Nanobody designs against the ribonuclease VapC

The starting design was a 121-residue nanobody (VHH) modelled against the bacterial ribonuclease VapC. All structures and binding effects described here were computed, and none was measured.

Target sequence: MLVDTDILIDYLRGNSHAVHYLETNVNLISISSVTVAELFQGVREGEERTRLSTTLSAFTVLPLTEEIAQTAGLYRRDFRSSIGCGLADCMIAATASHHNLELVTLNAKHFGMLPNVTIPYSKG

Starting nanobody: QVQLVESGGGLVQAGDSLRLSCAASGLTSSNYAMGWFRQAPGREREFVASIRRNGFAAYGTDSVKGRFAISRDNAKNTMYLQMNSLKPEDTAVYYCAAFVNPPGRPAQTYWGQGTQVTVSS

Predicted structure:
Amino acid sequence: MLVDTDILIDYLRGNSHAVHYLETNVNLISISSVTVAELFQGVREGEERTRLSTTLSAFTVLPLTEEIAQTAGLYRRDFRSSIGCGLADCMIAATASHHNLELVTLNAKHFGMLPNVTIPYSKG
Amino acid sequence: QVQLVESGGGLVQAGDSLRLSCAASGLTSSNYAMGWFRQAPGREREFVASIRRNGFAAYGTDSVKGRFAISRDNAKNTMYLQMNSLKPEDTAVYYCAAFVNPPGRPAQTYWGQGTQVTVSS
């Protein structure tokens, strides 16, 4: 499965649903390089950065290749009127497509180009 | 060979309803997303709605979401778009698309030939 950034944010904040879901499935989890970038853009230097790196080492990180980037650009072009489907979402979607992975996210409406999307828990 | 065939377009008056259909053939499973896109004269193609195998729908704008409803019959590999309260601004060629992720192959998008919807004021 490919896990979206929103699930990982909940996990890092100790949300019980996210913790249960990810720890039950830990050997099956991949994340996009785009998710890594989104998490690190907000990290504070020192202990927080070290803990983030350690946490992410438990997951398979999938690279943003030129082929994936091309697909993401085409997704953004075709879905340009879709509310919330930004370029970062399109890059995550293209990663899931390239690797034929189920996407796990709380924002399933952002991924109308993906056939396999799971919402693992409801917010709140 | 994958084929998508749209039907149900036509000429209607503002306020009327139409139901579009898209029949898919040549796909080896139902595990693909389907969507409707439209292109008005002189405008870029725009996303209208999409639907997954499990029935989860996404819409391009709130105006469309309030008036249009997408649905899917997996047994028939057919997608529908119910269009209510049509406005002249809905005039466009409506295209069906299928988004397919075959195992061990690149993701593929298939397009239909389009069906004309014309809404007169």

Residues are numbered sequentially along each chain, without an antibody numbering scheme. The nanobody's framework lay against target residues 78–82: binder F37 and F47 packed on target F79, and binder E44 formed a salt bridge with target R80. CDR2 covered target residues 108–117, largely a loop, while CDR1 reached target N116 and CDR3 touched target F79, S97, M113 and P115. Each mutant was compared with the reference, meaning the best design up to that point.

Mutant 1. P106G replaced a CDR3 proline that only grazed target E67. Computed binding went up, and the mutant became the reference. The glycine made only faint contact with target H98, so contacts do not explain the gain. A more flexible backbone may have let the loop settle better.

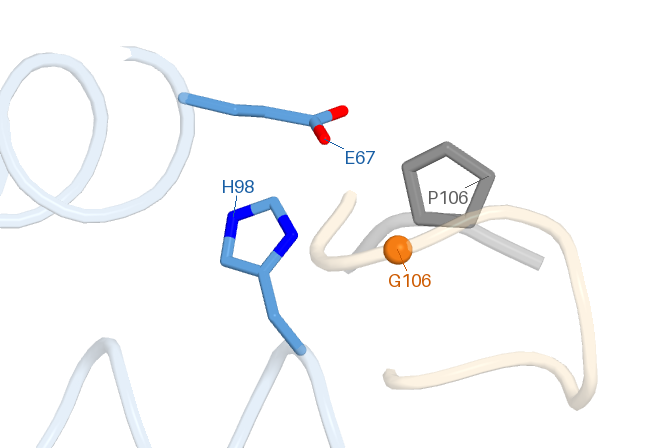
P106G near target E67 and H98, with the old side chain gray, the new one orange and target residues blue. Each close-up shows one of several predicted models, with close polar atoms joined by dashes; the text follows the consensus of the predictions, so the two can differ.

Mutant 2. R52W changed a CDR2 arginine that hydrogen-bonded to the backbone of target A108, F111 and L114 and packed on P115 and V117. Computed binding fell sharply, and the reference was kept. No reliable pose emerged. Arginine can donate hydrogen bonds to several backbone carbonyls at once, which a rigid indole probably could not reproduce.

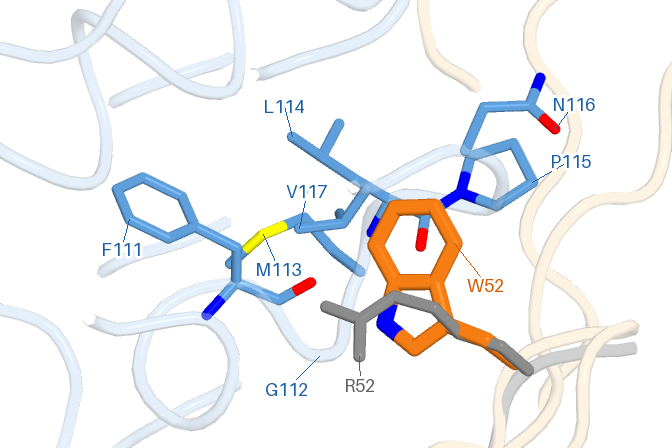
R52W overlaid on the earlier pose, beside target residues F111 to V117.

Mutant 3. In CDR3, F99R replaced a ring that rested on target F79 and M113. The result was a steep drop in computed binding, and F99 stayed. The mutant could not be placed with confidence, plausibly because it put a charge into a hydrophobic contact.

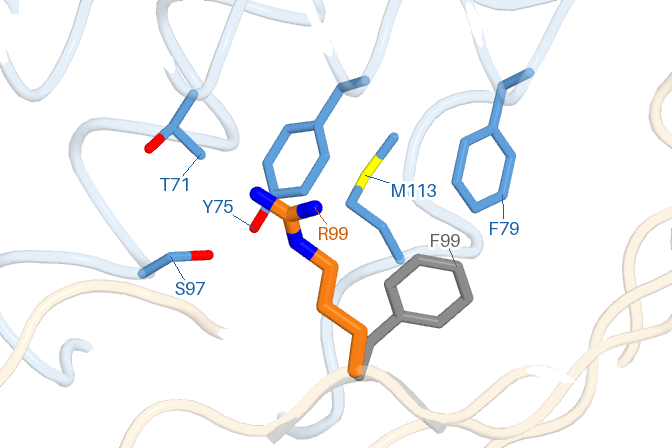
F99R overlaid on the earlier pose, with target Y75, F79 and M113 among its neighbours.

Mutant 4. A58V enlarged a CDR2 alanine that hardly reached target K109. Computed binding rose, and the replacement joined P106G in the reference. The valine packed on target K109 and G112, suggesting that its two extra methyl groups filled spare room. A backbone hydrogen bond to target S81 also shifted from binder G60 to binder F47.

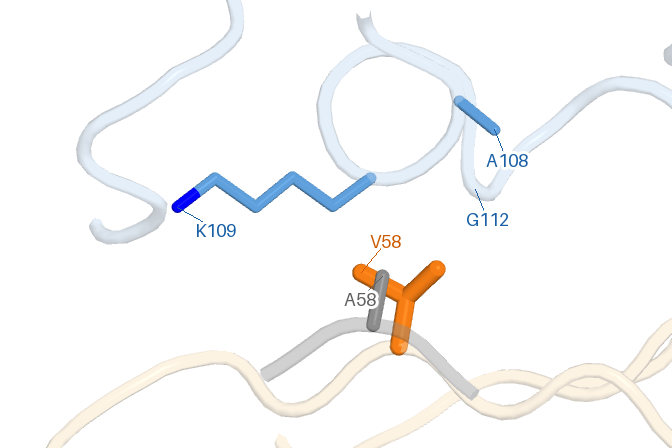
A58V with target A108, K109 and G112.

Mutant 5. R53K exchanged one basic residue for another in CDR2, where the arginine brushed target P115 and N116. Computed binding stayed about level, so the reference was unchanged. The lysine held no lasting target contact, and the arginine side chain had probably contributed little in this design.

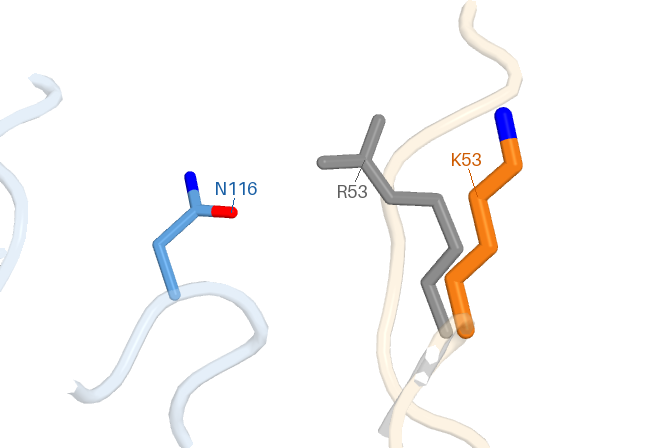
R53K beside target N116.

Mutant 6. N31R replaced the CDR1 asparagine that hydrogen-bonded to target N116. Computed binding went down a long way, and the mutant was set aside. The arginine instead packed on target N100 and hydrogen-bonded to it, including its backbone, while binder W111 lost its packing on target D78. The new bonds apparently could not make up for the lost contacts.

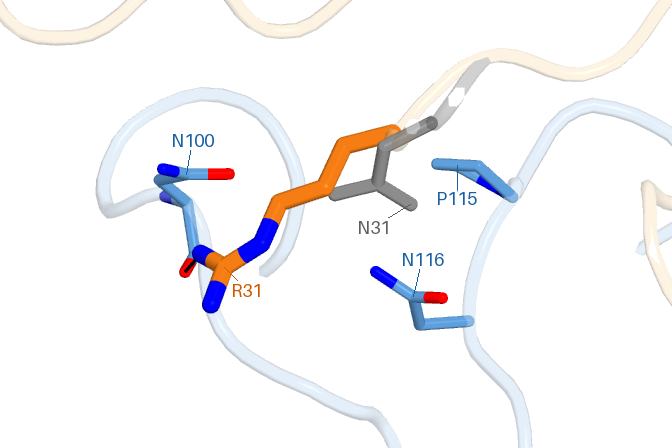
N31R with target N100, P115 and N116.

Mutant 7. R52V put a short, branched side chain in place of the arginine bonded to the backbone of target A108, F111 and L114. A large fall in computed binding followed, and R52 was retained. The pose became uncertain. Valine is much smaller than tryptophan, so excess size alone seemed unlikely to explain both losses; neither could supply the arginine's set of bonds.

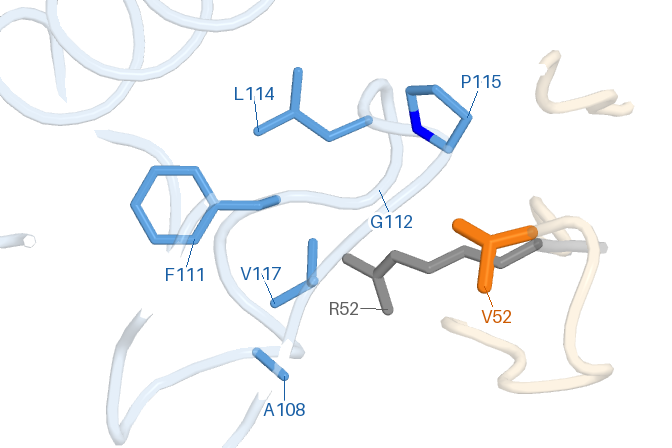
R52V overlaid on the earlier pose, near target A108, F111, L114 and V117.

Mutant 8. S50R lengthened a CDR2 serine that packed on target G112 and hydrogen-bonded to its backbone. Computed binding dropped heavily, leaving the reference as it was. No dependable pose was found. Glycine lets a partner approach the backbone closely, and that gap probably had no room for arginine.

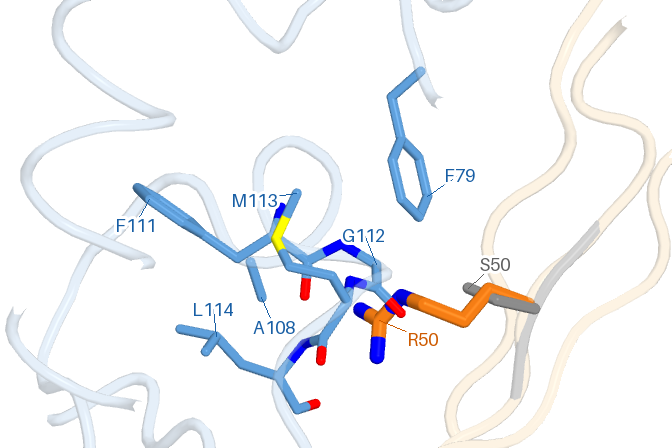
S50R overlaid on the earlier pose, near target F79 and F111 to L114.

Mutant 9. S50F gave the same position, facing target G112, an aromatic ring. This too sent computed binding far down, and the serine stayed. The complex had no well-defined arrangement. A neutral side chain fared as badly as a charged one, which pointed to bulk or the missing hydroxyl as the cause.

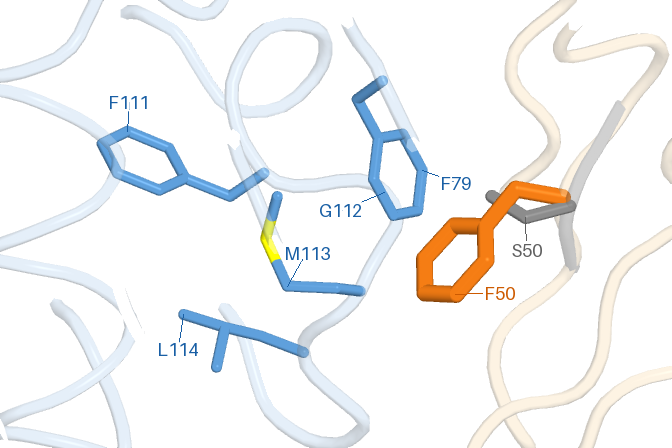
S50F overlaid on the earlier pose, near target F79, G112 and M113.

Mutant 10. N31Q added one methylene to the CDR1 amide that bonded to target N116. Computed binding declined, and the replacement was not kept. The glutamine merely brushed target P115, and binder S50 lost its packing on target G112. Both longer residues tried at 31 gave up the N116 bond, suggesting that it depended on asparagine's reach.

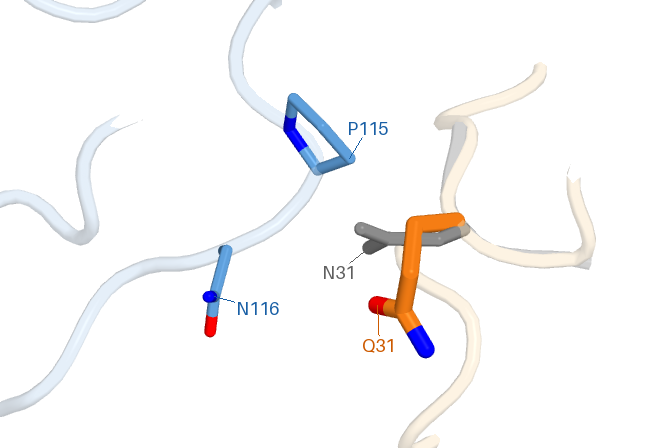
N31Q with target P115 and N116.

Mutant 11. R52W was tried again, now on the reference carrying V58, where the arginine still bonded to the backbone of target A108, F111 and L114. Once more computed binding fell a long way, and the reference stood. There was no trustworthy pose, so the added packing at 58 apparently could not compensate.

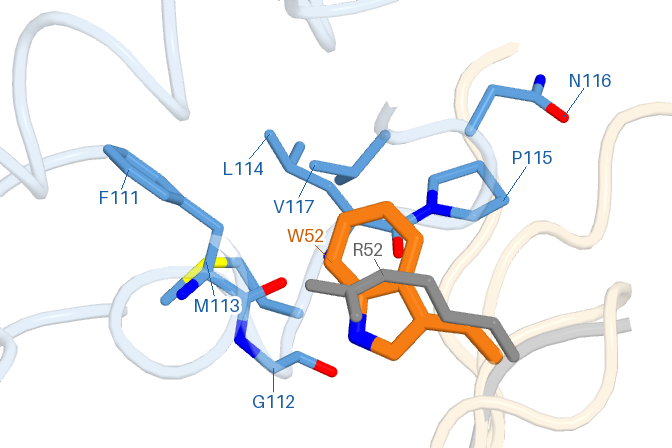
R52W overlaid on the earlier pose, alongside target residues F111 to V117.

Mutant 12. F56E put an acid in place of a CDR2 phenylalanine that packed on target A108. Computed binding went up greatly, and the replacement was carried forward with P106G/A58V. The glutamate itself barely met target A108 and V117. Elsewhere, binder A33 gained packing on target M113 and L114, and binder R53 formed a backbone-to-backbone hydrogen bond with target P115, although binder N101 lost its packing on target S97. Removing the ring may have let the nanobody sit closer to the target loop. Attraction to nearby target K109 was also possible, but no salt bridge appeared.

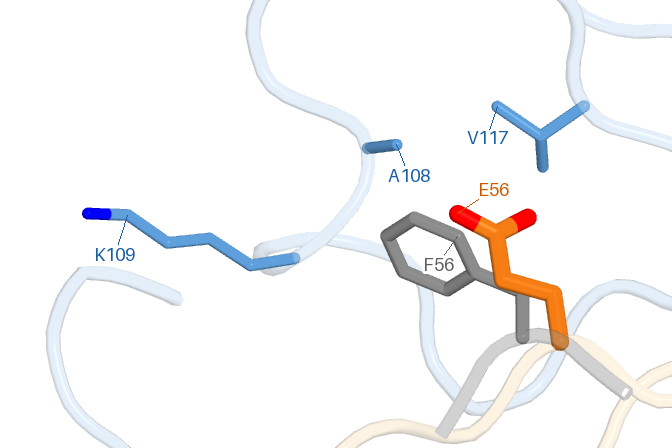
F56E with target A108, K109 and V117.

Mutant 13. R52L offered a flexible hydrocarbon in place of the arginine that bonded to the target backbone and packed on target P115 and V117. Computed binding was much lower, and the mutant was dropped. Its placement was unresolved. Leucine might mimic the arginine's nonpolar stem, but it has nothing to offer backbone carbonyls.

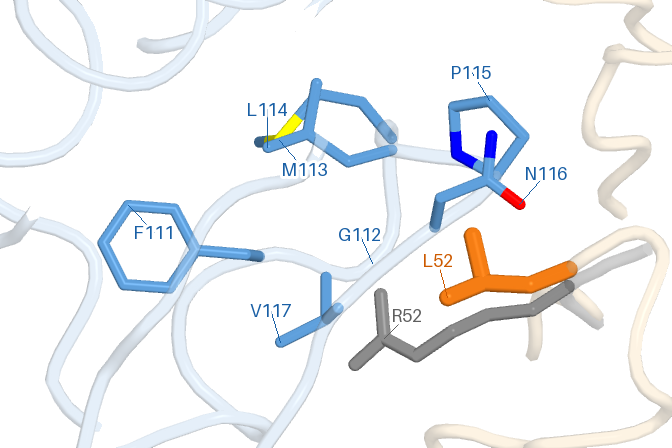
R52L overlaid on the earlier pose, beside target residues F111 to V117.

Mutant 14. S50H replaced the serine against target G112 with a polar ring. The loss in computed binding was large, and the reference did not change. No convincing pose formed. Histidine can make hydrogen bonds, as arginine can, so crowding seemed the best explanation for all three results at this position.

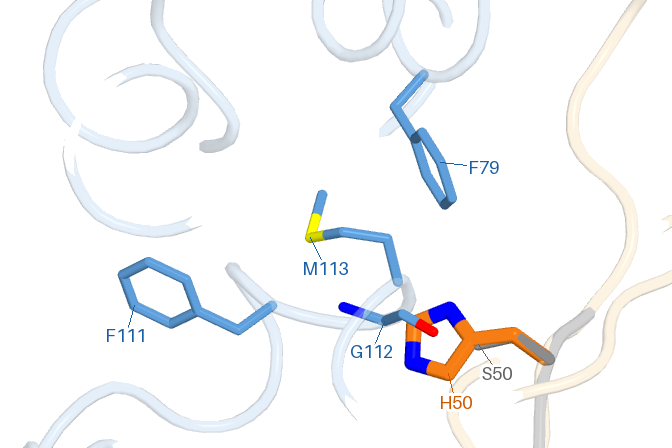
S50H overlaid on the earlier pose, near target F79, F111, G112 and M113.

Mutant 15. R52G removed the side chain that bonded to the backbone of target A108, F111 and L114. Computed binding went down, though less than with the other replacements here, and R52 remained. A pose survived, with glycine just touching target L114 and P115. Losing the hydrogen bonds probably cost every variant, while tryptophan, valine and leucine may also have obstructed a polar site that glycine left empty.

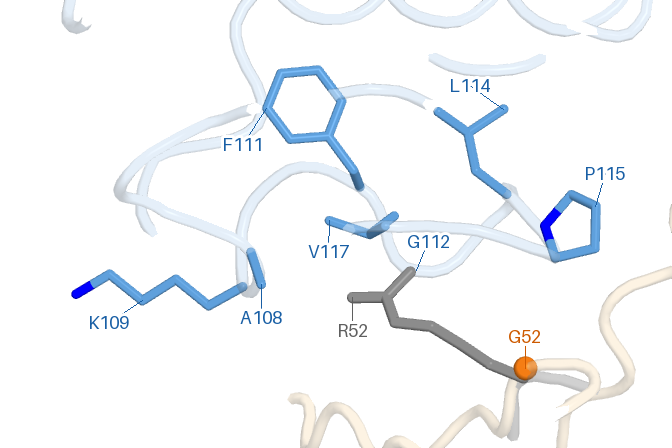
R52G with target A108, F111, L114, P115 and V117.

Mutant 16. A107R replaced a CDR3 alanine that packed on target S97 and H98. Computed binding decreased, so the alanine was kept. The arginine lay against target T71 instead, and binder N101 lost its packing on target N100. The long side chain probably disturbed a close fit that suited a methyl group.

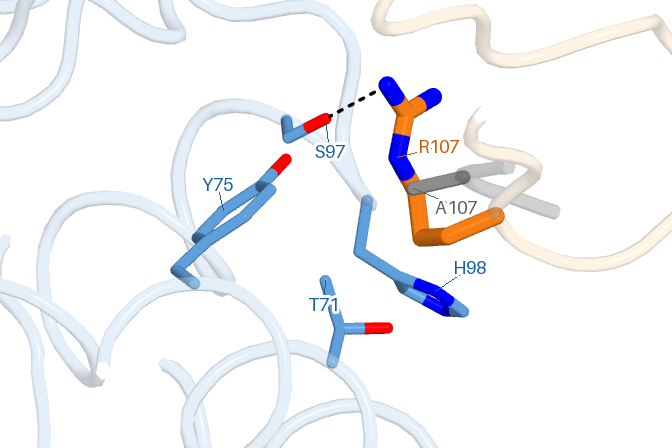
A107R with target T71, Y75, S97 and H98.

Mutant 17. Y32H changed a CDR1 tyrosine in light contact with target P115. Computed binding hardly moved, and the reference was retained. The histidine touched P115 just as lightly, and binder R53 gained packing on that proline. Either ring seemed acceptable at this marginal contact.

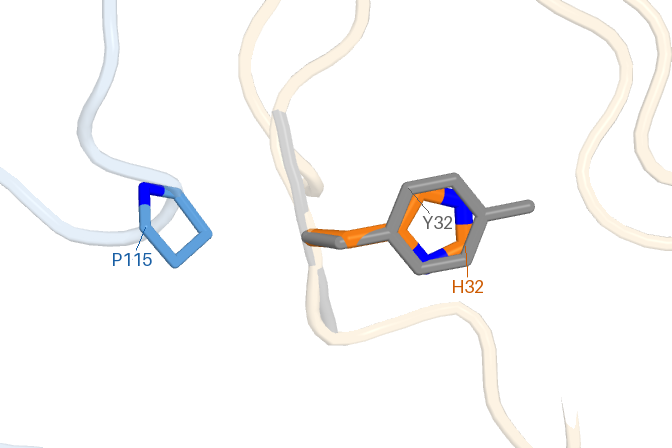
Y32H beside target P115.

The best design overall was mutant 12, carrying F56E/A58V/P106G. Its computed binding was far above that of the start, and its interface was predicted with confidence.

Final nanobody: QVQLVESGGGLVQAGDSLRLSCAASGLTSSNYAMGWFRQAPGREREFVASIRRNGEAVYGTDSVKGRFAISRDNAKNTMYLQMNSLKPEDTAVYYCAAFVNPPGRGAQTYWGQGTQVTVSS

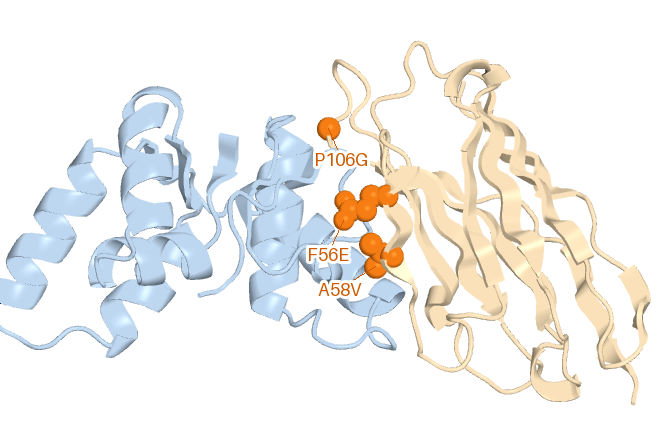
The final complex, with the target pale blue, the binder pale orange and the side chains that differ from the start as orange spheres.

The predictions favor a binder that closely matches the exposed backbone of target residues 108–116. That means arginine at binder 52 for the backbone of target A108, F111 and L114, a small serine at 50 against target G112, and asparagine at 31 for target N116. They also favor phenylalanine at binder 99 on target F79 and M113, valine at 58 on target K109 and G112, and alanine at 107 against target S97 and H98. At the edges, glutamate at 56 and glycine at 106 were preferred despite little direct contact, while 32 and 53 each tolerated a conservative replacement.

The framework completed the modelled interface, with binder F37, F47 and W111 packing around target D78 and F79, and binder E44 and R45 pairing with target R80 and D78, respectively. R45 also lay near the like charge of target R77. None of these positions was varied, so their importance is untested. The predictions argue against giving up arginine at binder 52, especially for a hydrophobic residue, and against bulk at 50, a longer side chain at 31, or arginine at 99 or 107.